# Designing a minibinder for a bacterial GIY-YIG domain-containing protein

Target, a bacterial GIY-YIG domain-containing protein: MHRTFCVYIMASRRNGTLYIGVTNDIVRRAWEHREGAVEGFTRKHGIGHLVWFEVHDNIDAAITREKLIKEWQRAWKGRLIEETNPDWRDLWWDLTDQR

Starting binder: MSLKEVVKALLSKRLAGIPMVAESKEAIKSQLRSIISILNATKVLGVKRGSDLILAYETKSGKLKLLRMSAKSDEQLRGYVEALREMGFEVIEE

This is the structural model for those sequences.
């Protein structure tokens, strides 16, 4: 059963360029961003570090959350990241070097 | 090295984390199952510390890691701790 949805934030660096998205496979999606396999904005700007994510079991909740965060001022997005990840560490290494 | 020993070695470190999202018992259990699956964890020890629930876990490759989950309230934290215990995992306090 495919019931996991993540809202996530990618960053180029601390206080760098941000990308907000939603996915049903956070490990694969973060890998795609890191490798530049995702065309468009994130590839053009080198946005490859996973700095924040939330896990949802309801796609409507995830999409609603994504839309709200996208509308926030940049300072609010940064504060959201820093609440759980004050050093803007790349969470990729917590998810994938064991797999 | 055991999960309890990993916690002792890493407690002073600044941990990256993710937020707690769920509020109801069923949603909390669903979220915890999803997180454990994402982490590919084979063994999990919960560590309650302040407003956080730290998941100390072993991966399939045998690596021992920590992931911090941050609560917005004491009630939310208690719900996650209770749910993790009901799922069969030990939760200790630091």
């Amino acid at each position: 059963m495919h019931r996991t949805f993540c809202v996530y934030i990618m960053a180029s660096r601390r206080n760098g360029t941000l990308y907000i998205g939603v996915t049903n496979d956070i490990v694969r999606r973060a890998w795609e961003h890191r490798e530049g396999a995702v065309e468009g904005f994130t590839r053009k700007h080198g946005i490859g570090h996973l700095v924040w994510f939330e896990v949802h079991d309801n796609i409507d909740a995830a999409i609603t959350r994504e839309k709200l965060i996208k509308e926030w001022q940049r300072a609010w997005k940064g504060r959201l990241i820093e609440e759980t990840n004050p050093d803007w560490r790349d969470l990729w290494w917590d998810l994938t070097d064991q797999r | 090295m055991s999960l309890k020993e990993v916690v002792k070695a890493l407690l002073s470190k600044r941990l990256a984390g993710i937020p707690m999202v769920a509020e109801s018992k069923e949603a909390i259990k669903s979220q915890l199952r999803s997180i454990i699956s994402i982490l590919n964890a084979t063994k999990v020890l919960g560590v309650k510390r302040g407003s956080d629930l730290i998941l100390a876990y072993e991966t399939k490759s045998g690596k021992l890691k920590l992931l911090r989950m941050s609560a917005k309230s004491d009630e939310q934290l208690r719900g996650y701790v209770e749910a993790l215990r009901e799922m069969g995992f030990e939760v200790i306090e630091e």

All structures and binding outcomes here are computed predictions, not measurements.

## Variant 1

Q: What does T59Y, in strand 3 of the starting binder, do?

A: It is predicted to weaken binding. Thr59 has no lasting contact, whereas tyrosine reaches target Thr96 and Asp97. However, binder Lys63 loses its hydrogen bond to the Asp97 backbone, suggesting that the ring disturbs this target loop.

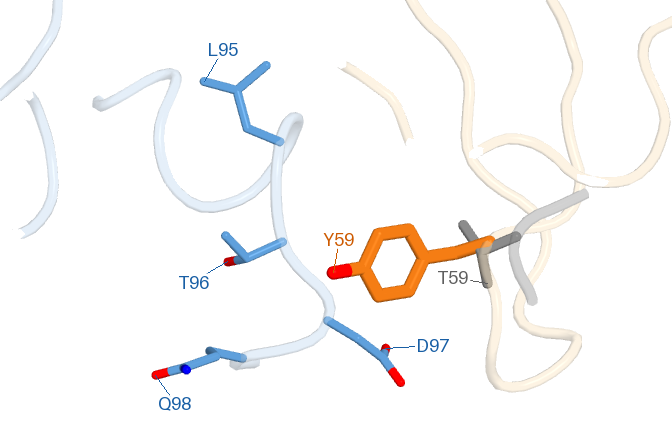
T59Y near target Leu95 to Gln98, with the old side chain gray, the new one orange and target residues blue. These views use one predicted model apiece and draw its polar contacts as dashes; a bond that most other predictions lack is treated as absent in the text.

## Variant 2

Q: How does Q31F, in helix 2, compare with the start?

A: It ranks about the same and is not kept. Phenylalanine still rests against target Val55 but cannot make glutamine's hydrogen bond to that residue's backbone. Nonpolar contact may offset the loss.

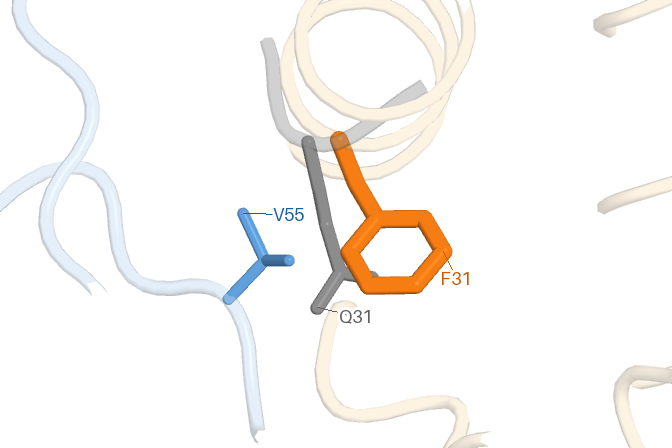
Q31F beside target Val55.

## Variant 3

Q: What happens with I35P, in the same helix?

A: Predicted affinity falls sharply. Binder Ile35 lies against target Val55, but the proline variant cannot be placed reliably. Proline lacks the backbone NH that a helix needs, so it probably distorts helix 2.

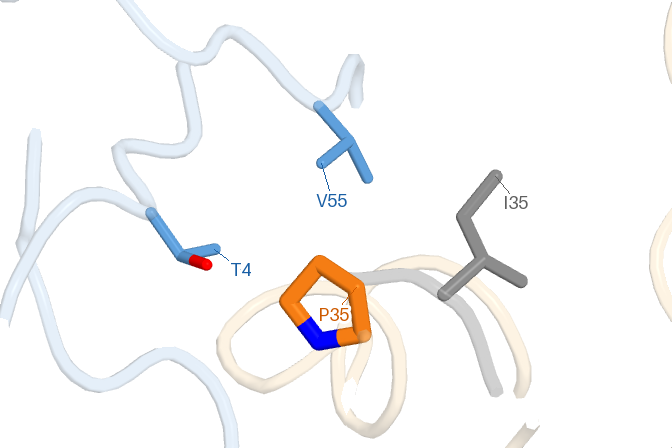
I35P laid onto the earlier design's pose, near target Thr4 and Val55.

## Variant 4

Q: How does R14P+I35L, pairing a loop swap with a helix swap, fare?

A: It ranks lower than the start. Binder Arg14 contacts target Pro86 and forms a salt bridge with Asp87, whereas proline only grazes target Asp87 and Arg89. Leucine at binder position 35 meets target Phe53 instead of Val55. Either swap could be responsible.

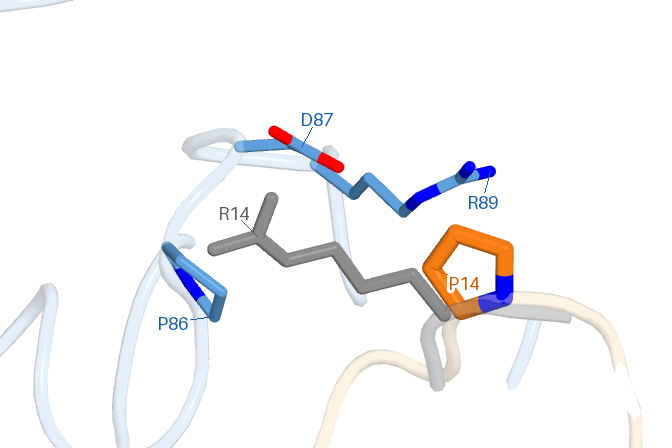
R14P near target Pro86, Asp87 and Arg89.

## Variant 5

Q: What does a negative charge in helix 1, from A9E, do?

A: Predicted affinity is essentially unchanged, and the start remains the running best. Neither side chain keeps in contact with the target, so the charge seems to have no partner.

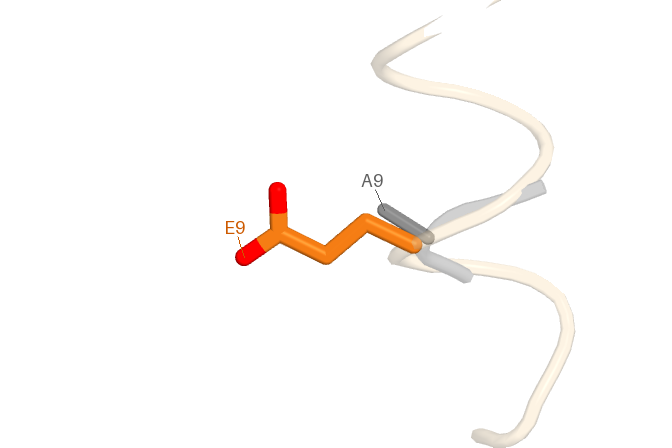
A9E, with no target residue close enough to draw.

## Variant 6

Q: What is the effect of V21N, in the loop after strand 1?

A: It is predicted to improve binding and becomes the running best. Asparagine retains valine's contact with target Glu54 and adds a hydrogen bond to the backbone of target Val55. A small amide plausibly suits the polar backbone of this target strand.

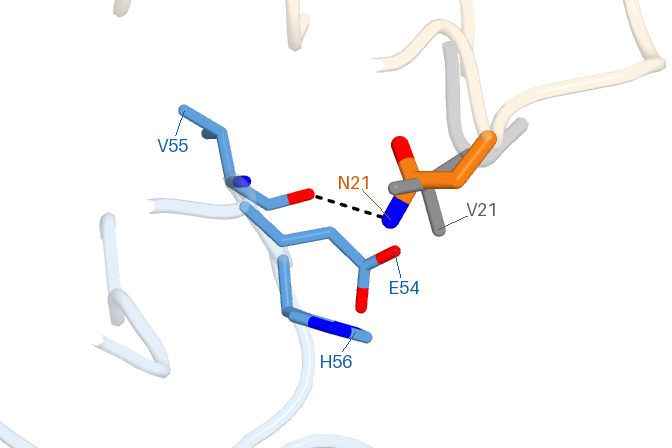
V21N beside target Glu54, Val55 and His56.

## Variant 7

Q: How does T59Y fare now that the binder carries Asn21?

A: It ranks far lower. In the running best, Thr59 sits against target Asp97 and hydrogen-bonds to it. Tyrosine contacts target Thr96 and Asp97 without that bond. Hydrogen bonds from binder Ser61 to target Asp97 and from binder Lys65 to target Arg99 also disappear, so the ring appears to disrupt a polar network.

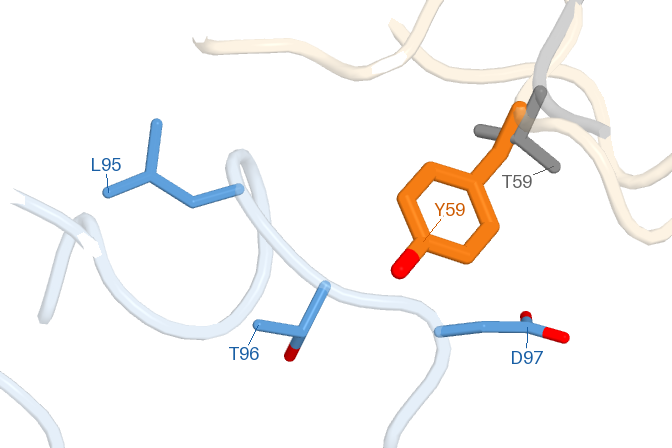
T59Y near target Leu95, Thr96 and Asp97.

## Variant 8

Q: What does R14P alone do to the running best?

A: It is predicted to impair binding. Proline gives up the salt bridge to target Asp87, the contact with Pro86 and a backbone hydrogen bond to Arg89, as expected of a residue with neither charge nor backbone NH. Farther away, binder Ile38 loses target Leu95, and binder Lys65 loses its bond to target Arg99.

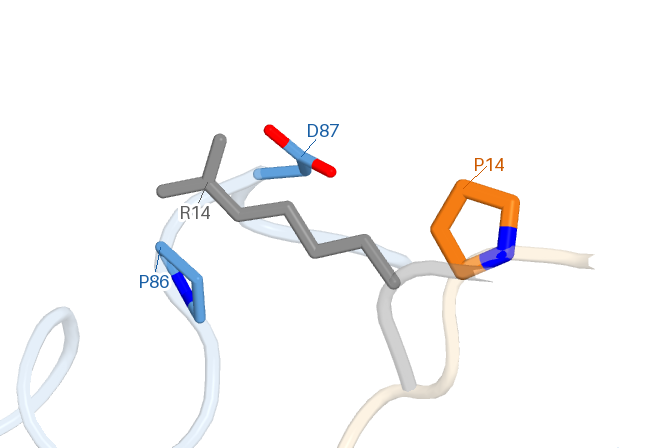
R14P beside target Pro86 and Asp87.

## Variant 9

Q: What if neighboring loop residues change together, in R14P+L15F?

A: Predicted affinity falls. The salt bridge to target Asp87 is again lost. Binder Leu15 only brushes target Thr84 and Pro86, and phenylalanine merely skims target Arg89, apparently too little to compensate. Binder Ala16 trades target Arg89 for Asp94.

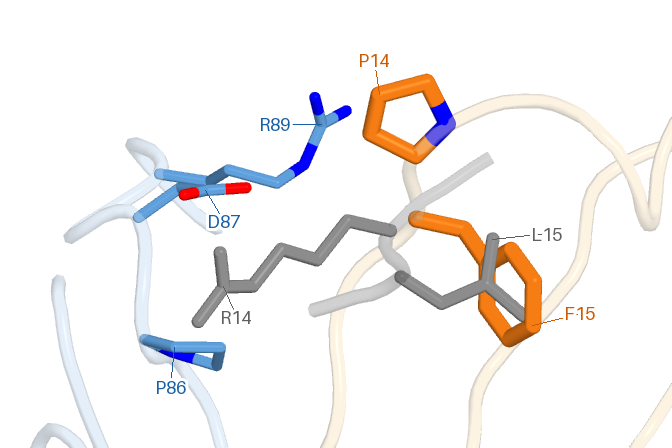
R14P+L15F near target Pro86, Asp87 and Arg89.

## Variant 10

Q: How does L15F fare by itself?

A: It ranks lower than the running best. The ring hardly reaches target Arg89, and binder Arg14 no longer nestles against target Asp87. The added bulk may unsettle its neighbor.

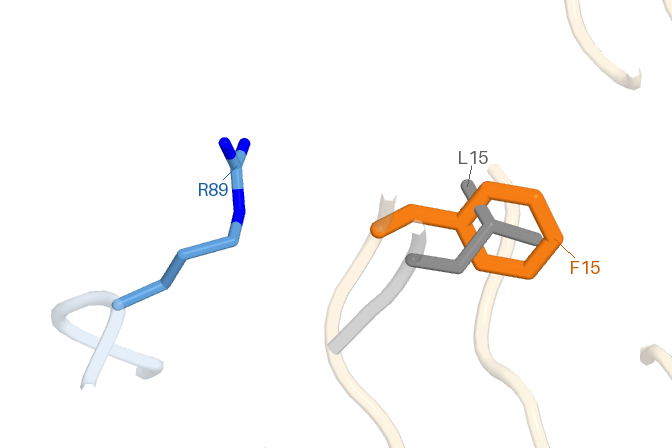
L15F near target Arg89.

## Variant 11

Q: What follows from I38A+K63R, in helix 2 and strand 4?

A: The pair is predicted to weaken binding greatly. Binder Ile38 normally contacts target Ile26 and Leu95, while binder Lys63 bonds to the backbone of target Asp97 and lies along Gln98 and Arg99. The variant has no trustworthy placement. Lost hydrophobic contact is a plausible cause, but neither swap is isolated.

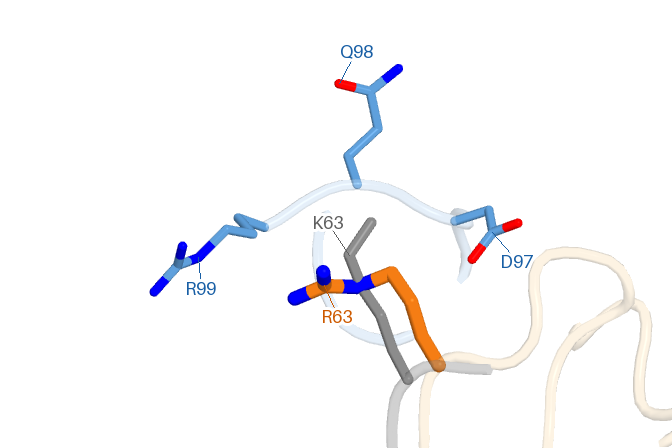
K63R near target Asp97, Gln98 and Arg99.

## Variant 12

Q: Where does S12K+T59Y rank?

A: It ranks far lower than the running best. Binder position 12, in helix 1, has no stable partner before or after. Tyr59 again forfeits the hydrogen bond to target Asp97, as do binder Ser61 and Lys63, although Lys63 gains a salt bridge there and binder Lys65 meets target Asp94. Variant 7 suggests that T59Y is enough to explain the drop.

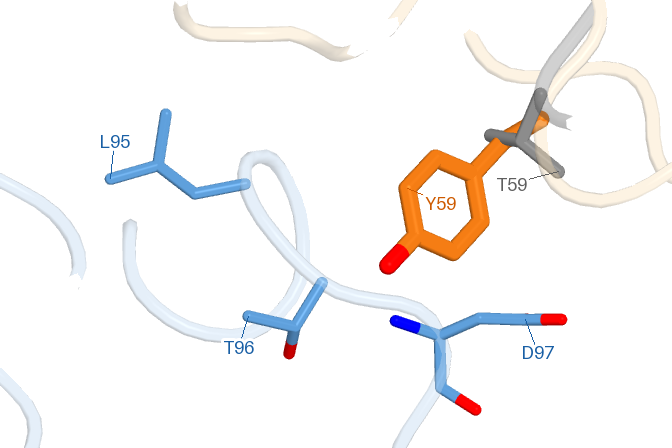
T59Y beside target Leu95, Thr96 and Asp97.

## Variant 13

Q: What does the loop swap L15Y do?

A: It is predicted to impair binding. Like phenylalanine, tyrosine only grazes target Arg89 and costs binder Arg14 its close fit against target Asp87, though binder Ala16 gains contact with target Asn85. Aromatic rings seem poorly suited here.

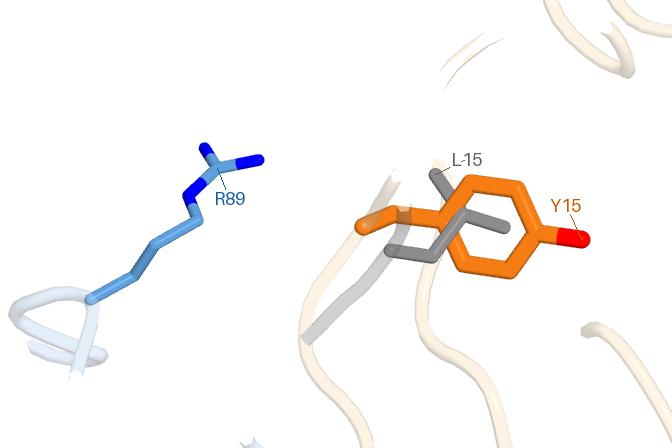
L15Y near target Arg89.

## Variant 14

Q: What happens with S12K alone?

A: The ranking hardly moves, so the V21N design remains the running best. Neither serine nor lysine engages the target. Binder Lys63 and Lys65 lose hydrogen bonds to the target backbone at Asp97 and Arg99, which suggests that those bonds are dispensable.

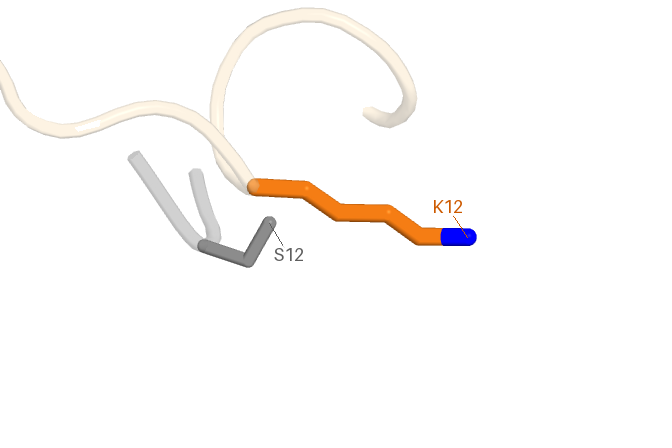
S12K, with no target residue close enough to draw.

## Variant 15

Q: How does R14P+Y57H, spanning the loop and strand 3, fare?

A: Predicted affinity rises sharply, and both swaps join V21N in the running best. Pro14 again loses arginine's interactions, and His57 makes no lasting contact where tyrosine bonded to the backbone of target Asp94. Elsewhere, binder Ala16 and Leu39 gain hydrophobic contacts with target Leu91 and Leu95, respectively. Binder Lys63 exchanges its hydrogen bond to target Asp97 for a salt bridge.

Only Y57H separates this design from variant 8, so it accounts for the gain when Pro14 is present. The smaller ring may let the target helix bearing those leucines settle closer. Whether proline helps or is merely tolerated is unknown.

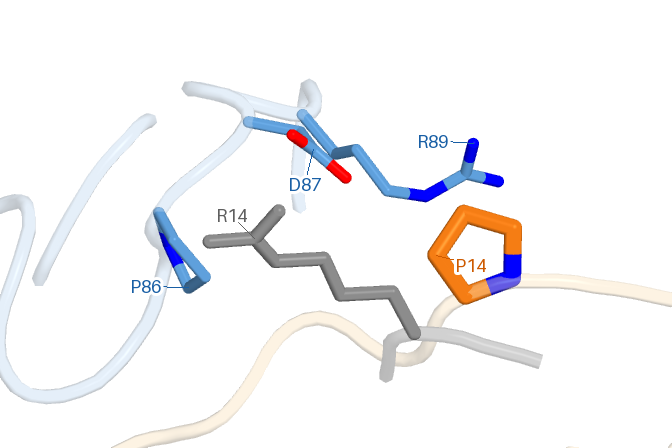
R14P near target Pro86, Asp87 and Arg89.

## Variant 16

Q: What does G17H+T59S, in strands 1 and 3, do to this running best?

A: It is predicted to impair binding severely, and the binder's position becomes uncertain. Binder Gly17 had hydrogen-bonded through its backbone to target Thr84, a close approach that may leave no room for histidine. Thr59, a partner of target Asp97, changes too, so the blame cannot be assigned firmly.

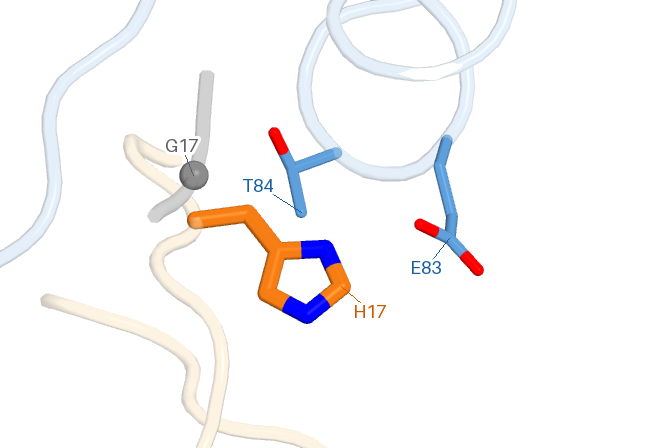
G17H near target Glu83 and Thr84.

## Variant 17

Q: What about P19T+T59S, in the same strands?

A: Predicted affinity falls steeply. Binder Pro19 fits against target Trp52, Glu54 and Thr84, whereas threonine only brushes Thr84. Binder Asn21, Lys63 and Lys65 also lose interactions. Ser59 preserves the bond and contact with target Asp97, making P19T the likelier cause, though it is not tested alone.

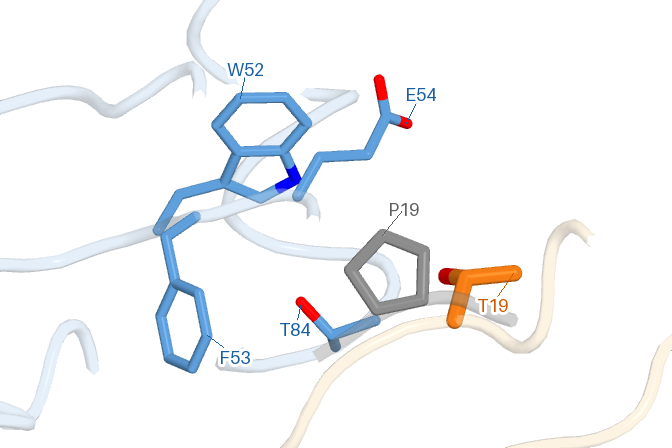
P19T near target Trp52, Phe53, Glu54 and Thr84.

## Variant 18

Q: How does N21I+L39A, in a loop and helix 2, compare?

A: It ranks far lower and is not kept. Isoleucine contacts target Glu54 and His56, but its side chain cannot bond to the Val55 backbone. Alanine scarcely reaches target Leu95, which Leu39 had covered, and binder Lys63 loses its salt bridge to target Asp97. Both swaps may contribute.

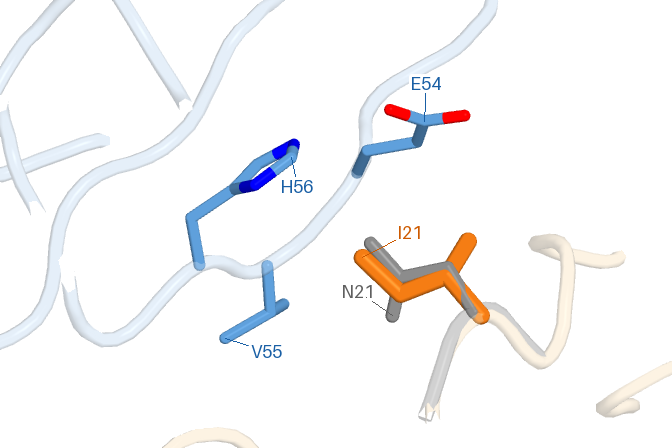
N21I beside target Glu54, Val55 and His56.

## What the target wants

The best design carries R14P+V21N+Y57H and ranks far higher than the start, with a confidently predicted interface.

Final binder: MSLKEVVKALLSKPLAGIPMNAESKEAIKSQLRSIISILNATKVLGVKRGSDLILAHETKSGKLKLLRMSAKSDEQLRGYVEALREMGFEVIEE

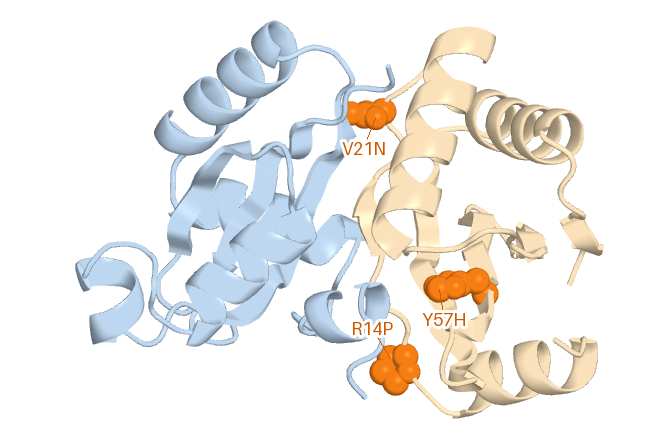
The final complex, with the target pale blue, the binder pale orange and the side chains changed by R14P+V21N+Y57H as orange spheres.

Along the target's Trp52 to Val55 strand and nearby Thr84, the predictions favor a close fit: binder Gly17 for backbone hydrogen bonding, nonpolar Ile18 and Pro19 for packing, and the Asn21 amide for the Val55 backbone. They also favor nonpolar side chains at binder positions 16, 38 and 39, facing target Leu91, Ile26 and Leu95, and histidine over tyrosine at binder position 57, at least alongside Pro14. Around target Asp97, the preferred design offers small hydroxyl side chains, Thr59 and Ser61, and the positive charge of Lys63.

In the binder, the predictions argue against tyrosine at 59, aromatic rings at 15, proline at 35, and Pro14 while Tyr57 remains. Replacing Gly17 or Pro19 and shrinking Ile38 or Leu39 also look risky, although that evidence comes only from paired swaps.